The target was the molybdopterin synthase sulfur carrier subunit from Desulfobacterales.

Target sequence: MAIVLFAGELRKLVNGRDEVRISAGDIQACINILAKTYPRVKKTVYDKNGELSDSINIYINGDNIRGLNGISSTLRETDEVNIMSGFAAG

Starting minibinder sequence: MSLSPEERRRLRREIERTERRNEGQFRENLAWWRDIAERTGNPAAAERSIEQMERQYLEALAALRAQLD

In silico complex, binder last:
Amino acid sequence: MAIVLFAGELRKLVNGRDEVRISAGDIQACINILAKTYPRVKKTVYDKNGELSDSINIYINGDNIRGLNGISSTLRETDEVNIMSGFAAG
Amino acid sequence: MSLSPEERRRLRREIERTERRNEGQFRENLAWWRDIAERTGNPAAAERSIEQMERQYLEALAALRAQLD
């Protein structure tokens, strides 16, 4: 299972858990599985159009998915996923 | 078309608050990545993430300042 870690205040989306273990083939599937138990995850991670929110950054083994395939980026069982707040620009 | 002096003062205050919030967020994220590097033993991945995050932080700062001219 991939290990999903939420940074800082985002831990409240998963009830303060340090890590959550998820078996999924890509980031989109991972978020959908998380949202079944933690419904605020979807509302926080996606914007109104279903795209990755500008306020959220997701990394797979240190690589931001915006430089990969976005929410379609492939996940493997040994992967570490880090989810954290980005920065406001306006 | 242009902001009144009062509107410009409000905008400046809002931008300054956002800059302070972003700086705090950046410092927290940086500390978090360093903790993760130690716990996982993968400092190379953490360094890649920090570089990408710093770029995004500086881009956000520039975009905020552009609103003030």

All structures were modeled, and their effects on binding were computed rather than tested by experiment.

The edit Q56Y, in the binder's second helix, left predicted affinity essentially unchanged. Glutamine had hydrogen-bonded to target N57, whereas tyrosine lay against target N64, perhaps an even exchange. The starting sequence remained the working design.

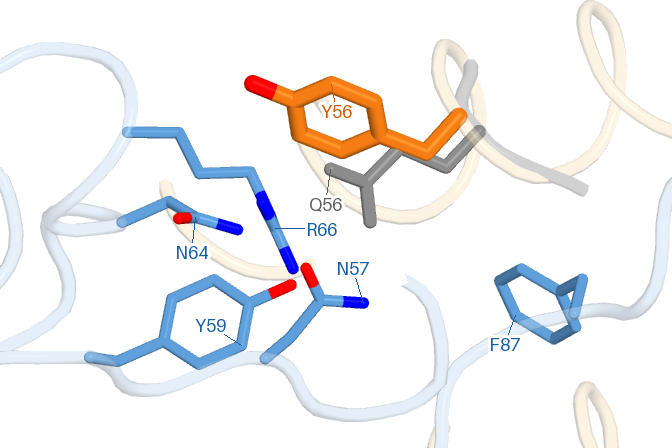
Q56Y near target N57, Y59 and N64, with the old side chain gray, the new one orange and target residues blue. Each close-up shows one of several predicted models, with close polar atoms joined by dashes; the text counts only contacts that most of the models share.

R21L/Q25V/W32Y, in the first helix, gave a poorer predicted binder and was set aside. Position 21 made no lasting target contact either way, and V25 retained contact with target S85 and F87. Y32 gave up target L5 but added a hydrogen bond to target N82. The loss could not be assigned to one edit.

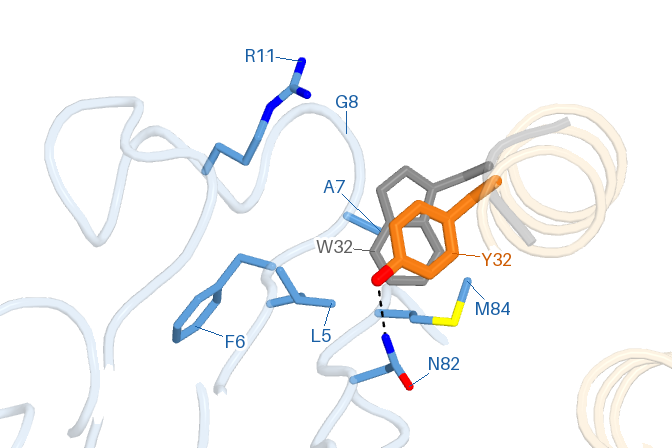
W32Y beside target L5, A7, N82 and M84.

A60Y was computed to be strongly unfavorable. The alanine, in the second helix, had rested against target F87 and A89; with tyrosine, the binder could not be placed reliably. A rigid ring probably did not fit there, and alanine was retained.

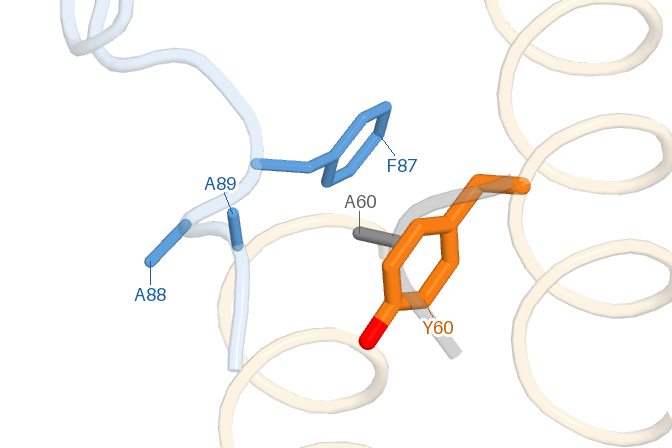
A60Y with target F87, A88 and A89.

With R48G, predicted affinity was lower. This second-helix arginine had formed a salt bridge with target D63 and a hydrogen bond to the backbone of target N61. Glycine supplied neither and may also have loosened the helix. First-helix contacts shifted too, with binder N29 losing its bond to target S85. R48 was kept.

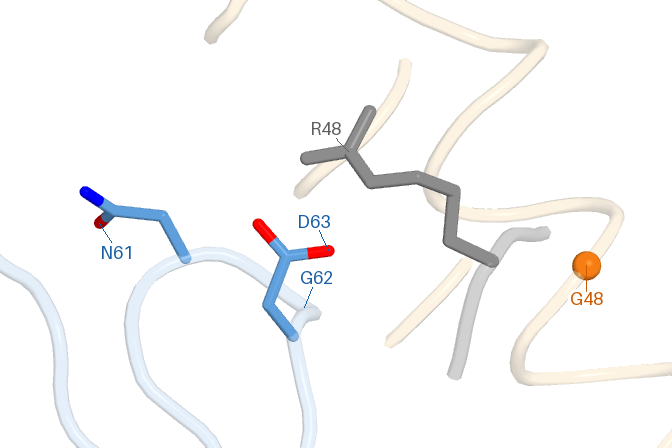
R48G beside target N61, G62 and D63.

The second-helix variant Q52L/A63Y/L64F was a much poorer predicted binder and was discarded. Q52 had hydrogen-bonded to the target backbone at G62 and N64, while L64 met target A89 and A63 only grazed it. No dependable complex emerged, leaving lost hydrogen bonds and aromatic crowding both as possible causes.

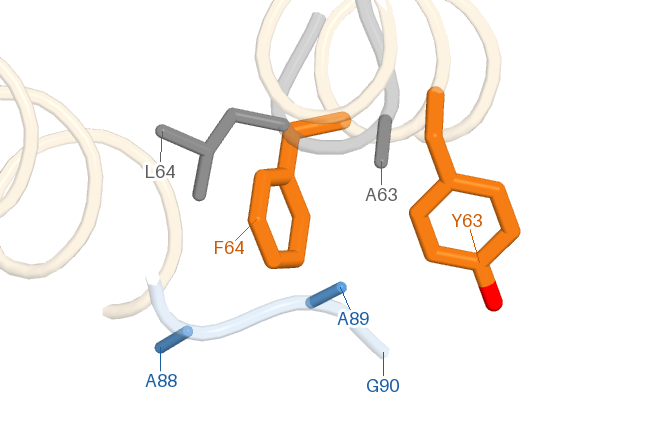
L64F and A63Y near target A88, A89 and G90.

R48Q lowered predicted affinity and was not adopted. Glutamine scarcely reached target D63 and lacked the bond to target N61. Because glutamine suits a helix well, the loss it shared with glycine suggested that arginine's charge and reach mattered.

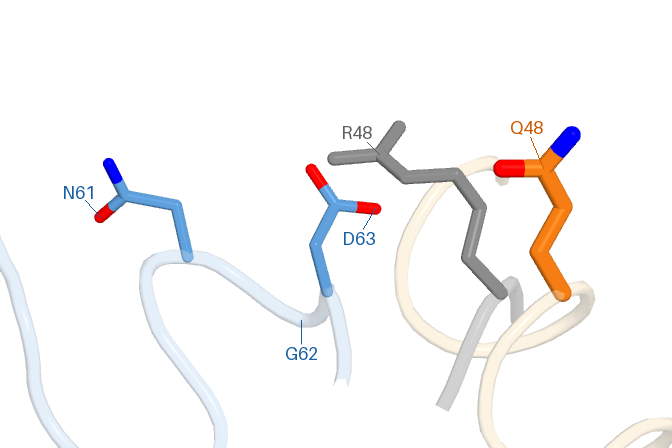
R48Q with target N61, G62 and D63.

W32H gave a better predicted binder and entered the working design. Tryptophan had covered target L5, A7, N82 and M84; histidine kept the A7 contact and hydrogen-bonded to N82. Binder I36 now met target L5, and binder E28 met target G8, although near the like-charged target E9. The smaller ring may have let the first helix settle against these strands.

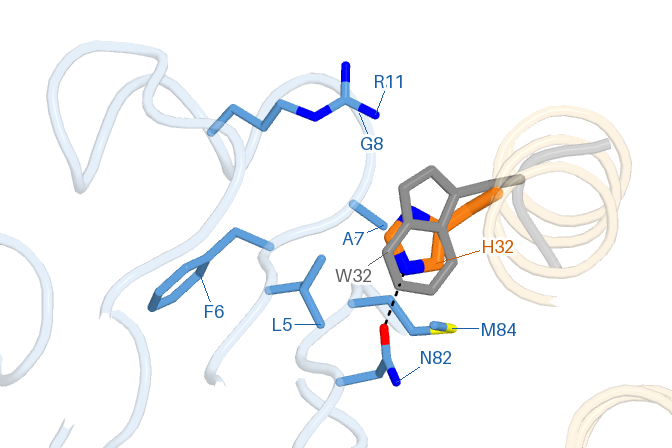
W32H among target L5, A7, G8, N82 and M84.

Predicted affinity was far lower with Q25Y/N29P/M53F, which was rejected. The original residues had contacted target M84, S85 and F87, but the variant had no trustworthy bound arrangement. Proline could have distorted the first helix while removing N29's hydrogen bond, though either new ring might also have interfered.

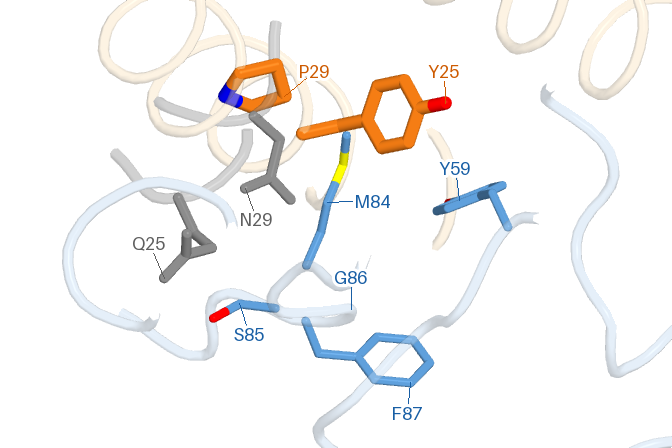
N29P and Q25Y near target M84, S85 and F87.

S49A was computed to be favorable and was carried forward. Like serine, alanine sat against target Y59 and G62, and it bonded to G62 backbone to backbone, needing no hydroxyl. The similar contacts did not explain the gain; alanine's helix preference or easier burial might have.

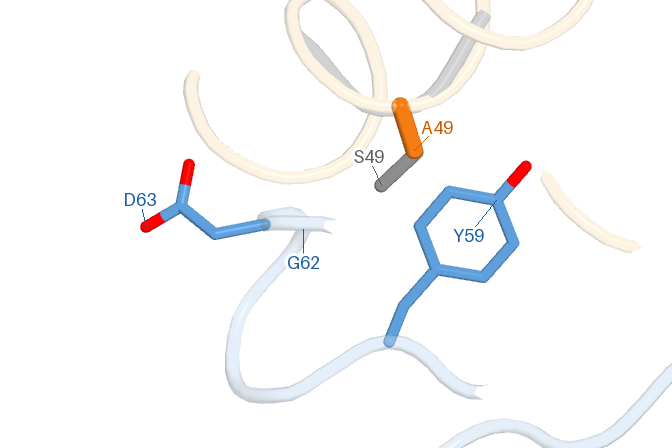
S49A beside target Y59, G62 and D63.

M53N, in the second helix, produced a poorer predicted binder. Both side chains touched target F87, but a short polar amide was presumably a worse partner for that ring than flexible, nonpolar methionine, which stayed in the working design.

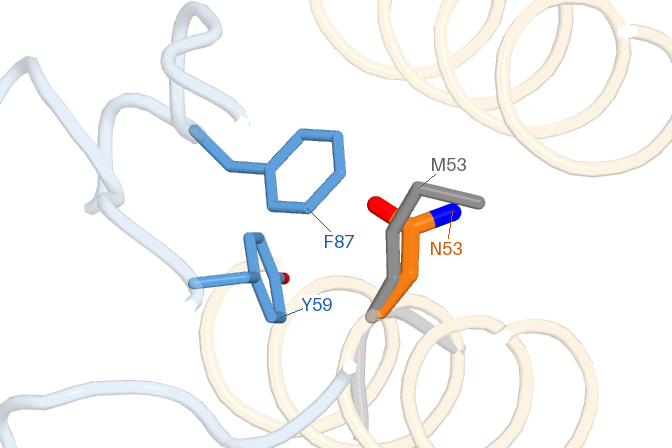
M53N with target Y59 and F87.

N29D/Q52R/Y57F was computed to be unfavorable and was dropped. D29 still touched target M84 but lost the bond to the target S85 backbone, consistent with aspartate's lack of a side-chain donor. R52 lay against target N64 without glutamine's backbone bonds, and F57 preserved contact with target F87. The missing bonds offered a plausible cause, though no edit was isolated.

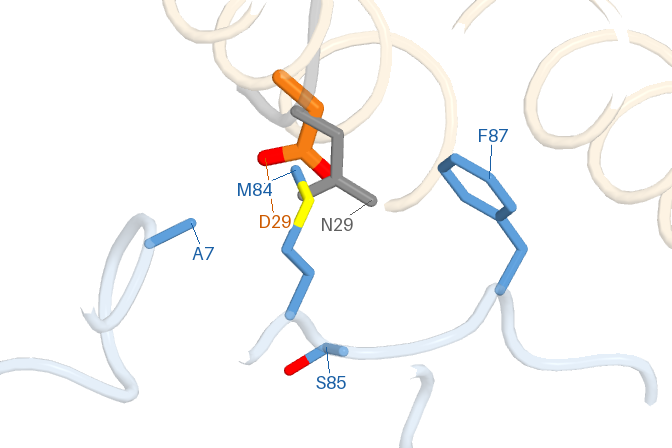
N29D near target M84, S85 and F87.

A60K made little difference to predicted affinity and was not retained. Lysine kept alanine's contacts with target F87 and A89 and added target A88. Considered alongside A60Y, this suggested room for a flexible chain but not a bulky ring.

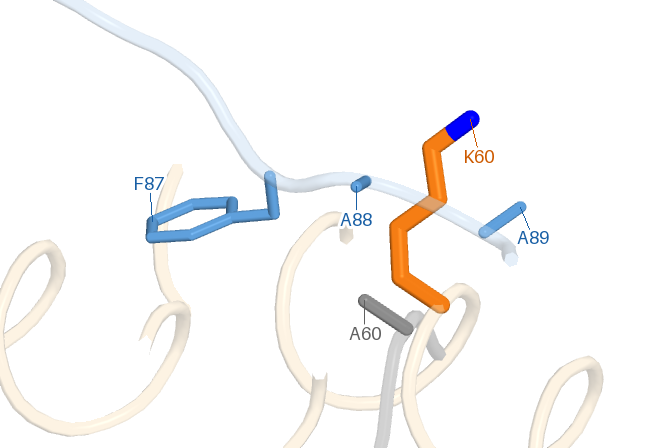
A60K beside target F87, A88 and A89.

Q25R was computed to be roughly neutral, leaving the working design unchanged. Arginine maintained contact with target S85 and F87, adding a salt bridge to target E9 and a bond to the target G86 backbone. The cost of desolvating charges, or the lost contact between binder I36 and target L5, may have offset these additions.

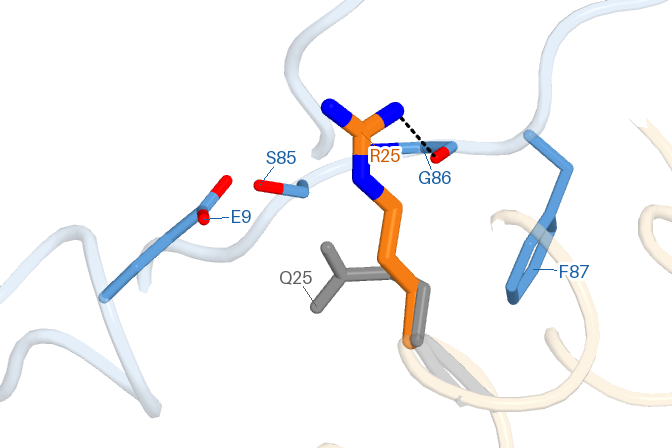
Q25R with target E9, S85, G86 and F87.

With W33F, predicted affinity stayed about level, and tryptophan was kept. Phenylalanine met the same target residues, Y59, N82 and M84, so a smaller aromatic ring seemed sufficient at this first-helix position.

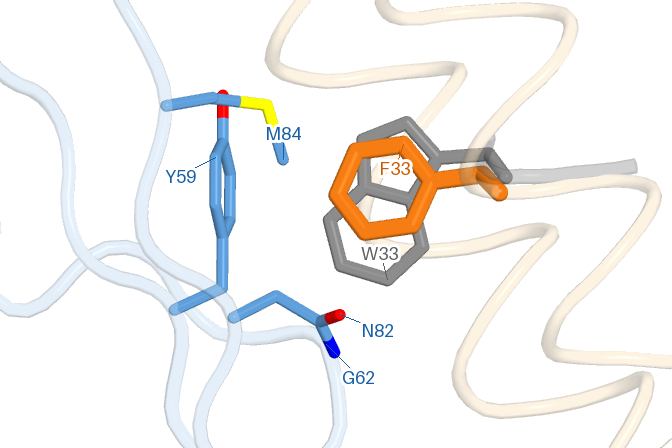
W33F among target Y59, N82 and M84.

E14H/Q25R/P43H had higher predicted affinity and became the working design. Unlike the glutamate, H14 reached the target, hydrogen-bonding to the backbone of G90. R25 again engaged target E9 and G86, while position 43 still made no stable contact. Binder L64 also gained target G90, and binder E28 no longer lay close to target E9. Since Q25R alone had been neutral, the gain probably involved one or both histidines, with H14 the more evident candidate.

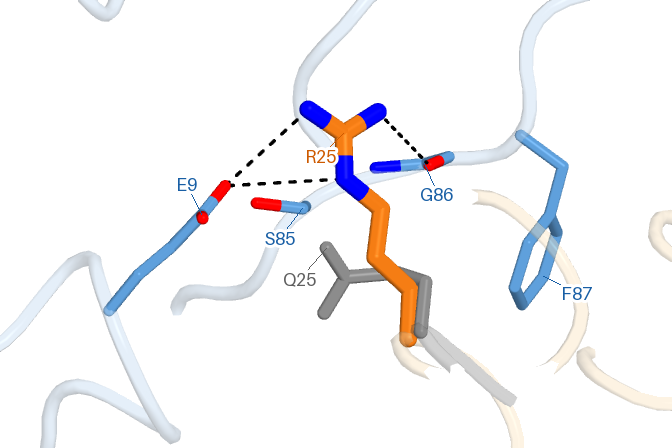
Q25R beside target E9, S85, G86 and F87.

A49F/Q52M/Q56N was a far poorer predicted binder and was not taken further. F49 touched target N61 and G62 but lost alanine's Y59 contact and backbone bond. M52 and N56 only brushed the target, forfeiting the glutamines' hydrogen bonds, and binder R48 lost its salt bridge to target D63. The phenyl ring may have pushed the helix away, although its effect could not be separated from the others.

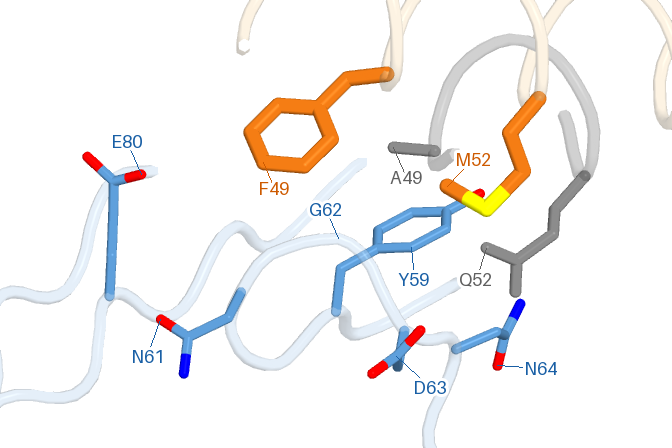
A49F and Q52M near target Y59, N61, G62, D63 and N64.

R25K left predicted affinity much the same, so arginine remained. Lysine lay against target S85 and F87 without the links to target E9 and G86, again suggesting that those polar contacts added little.

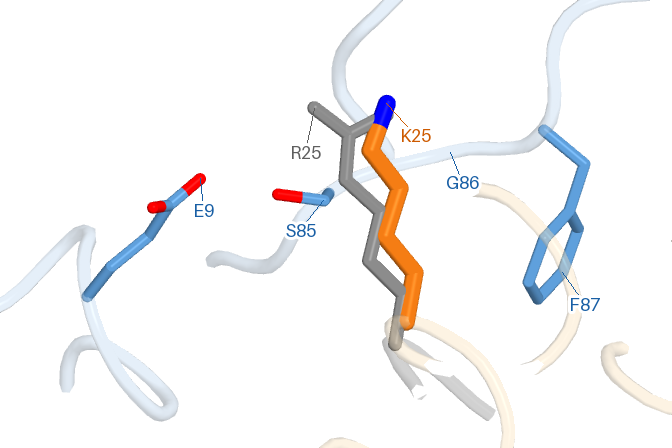
R25K with target E9, S85, G86 and F87.

L64Y was computed to be unfavorable, and leucine was retained. Tyrosine kept contact with target A89 but lost target G90, and binder Q67 lost its bond to the A89 backbone. The larger ring may have displaced the end of the target chain.

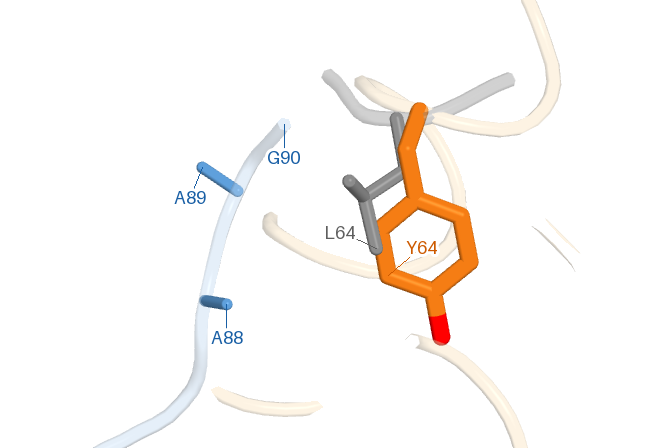
L64Y beside target A88, A89 and G90.

The best design overall carried E14H/Q25R/W32H/P43H/S49A. It was a far better predicted binder than the starting sequence, with a confidently modeled interface.

Final sequence: MSLSPEERRRLRRHIERTERRNEGRFRENLAHWRDIAERTGNHAAAERAIEQMERQYLEALAALRAQLD

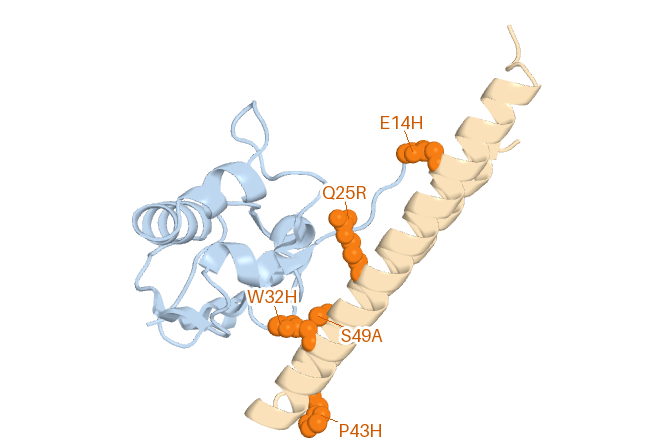
The whole final complex, with the target pale blue, the binder pale orange and side chains differing from the start as orange spheres.

Taken together, the predictions favored a binder that held the target's C-terminal tail between two helices. Binder F26, M53, Y57 and A60 gave target F87 a largely nonpolar surround, with methionine preferred to asparagine at 53 and leucine to tyrosine at 64. Binder H14, N22, N29 and Q67 hydrogen-bonded along the target backbone from S85 to G90. Against the target's strands, the models favored histidine at binder position 32 and accepted either tryptophan or phenylalanine at 33. At the target's N61–N64 loop, they favored a long, positive side chain at binder position 48 and a small, nonpolar one at 49, while position 25 on the other helix tolerated glutamine, arginine or lysine.

The predictions argued against tyrosine at binder positions 60 and 64, removal of R48, and a short polar residue at 53. Less certainly, because the evidence came from combined edits, they also disfavored bulk at 49, proline within the first helix, and loss of the backbone-binding amides of N29 and Q52.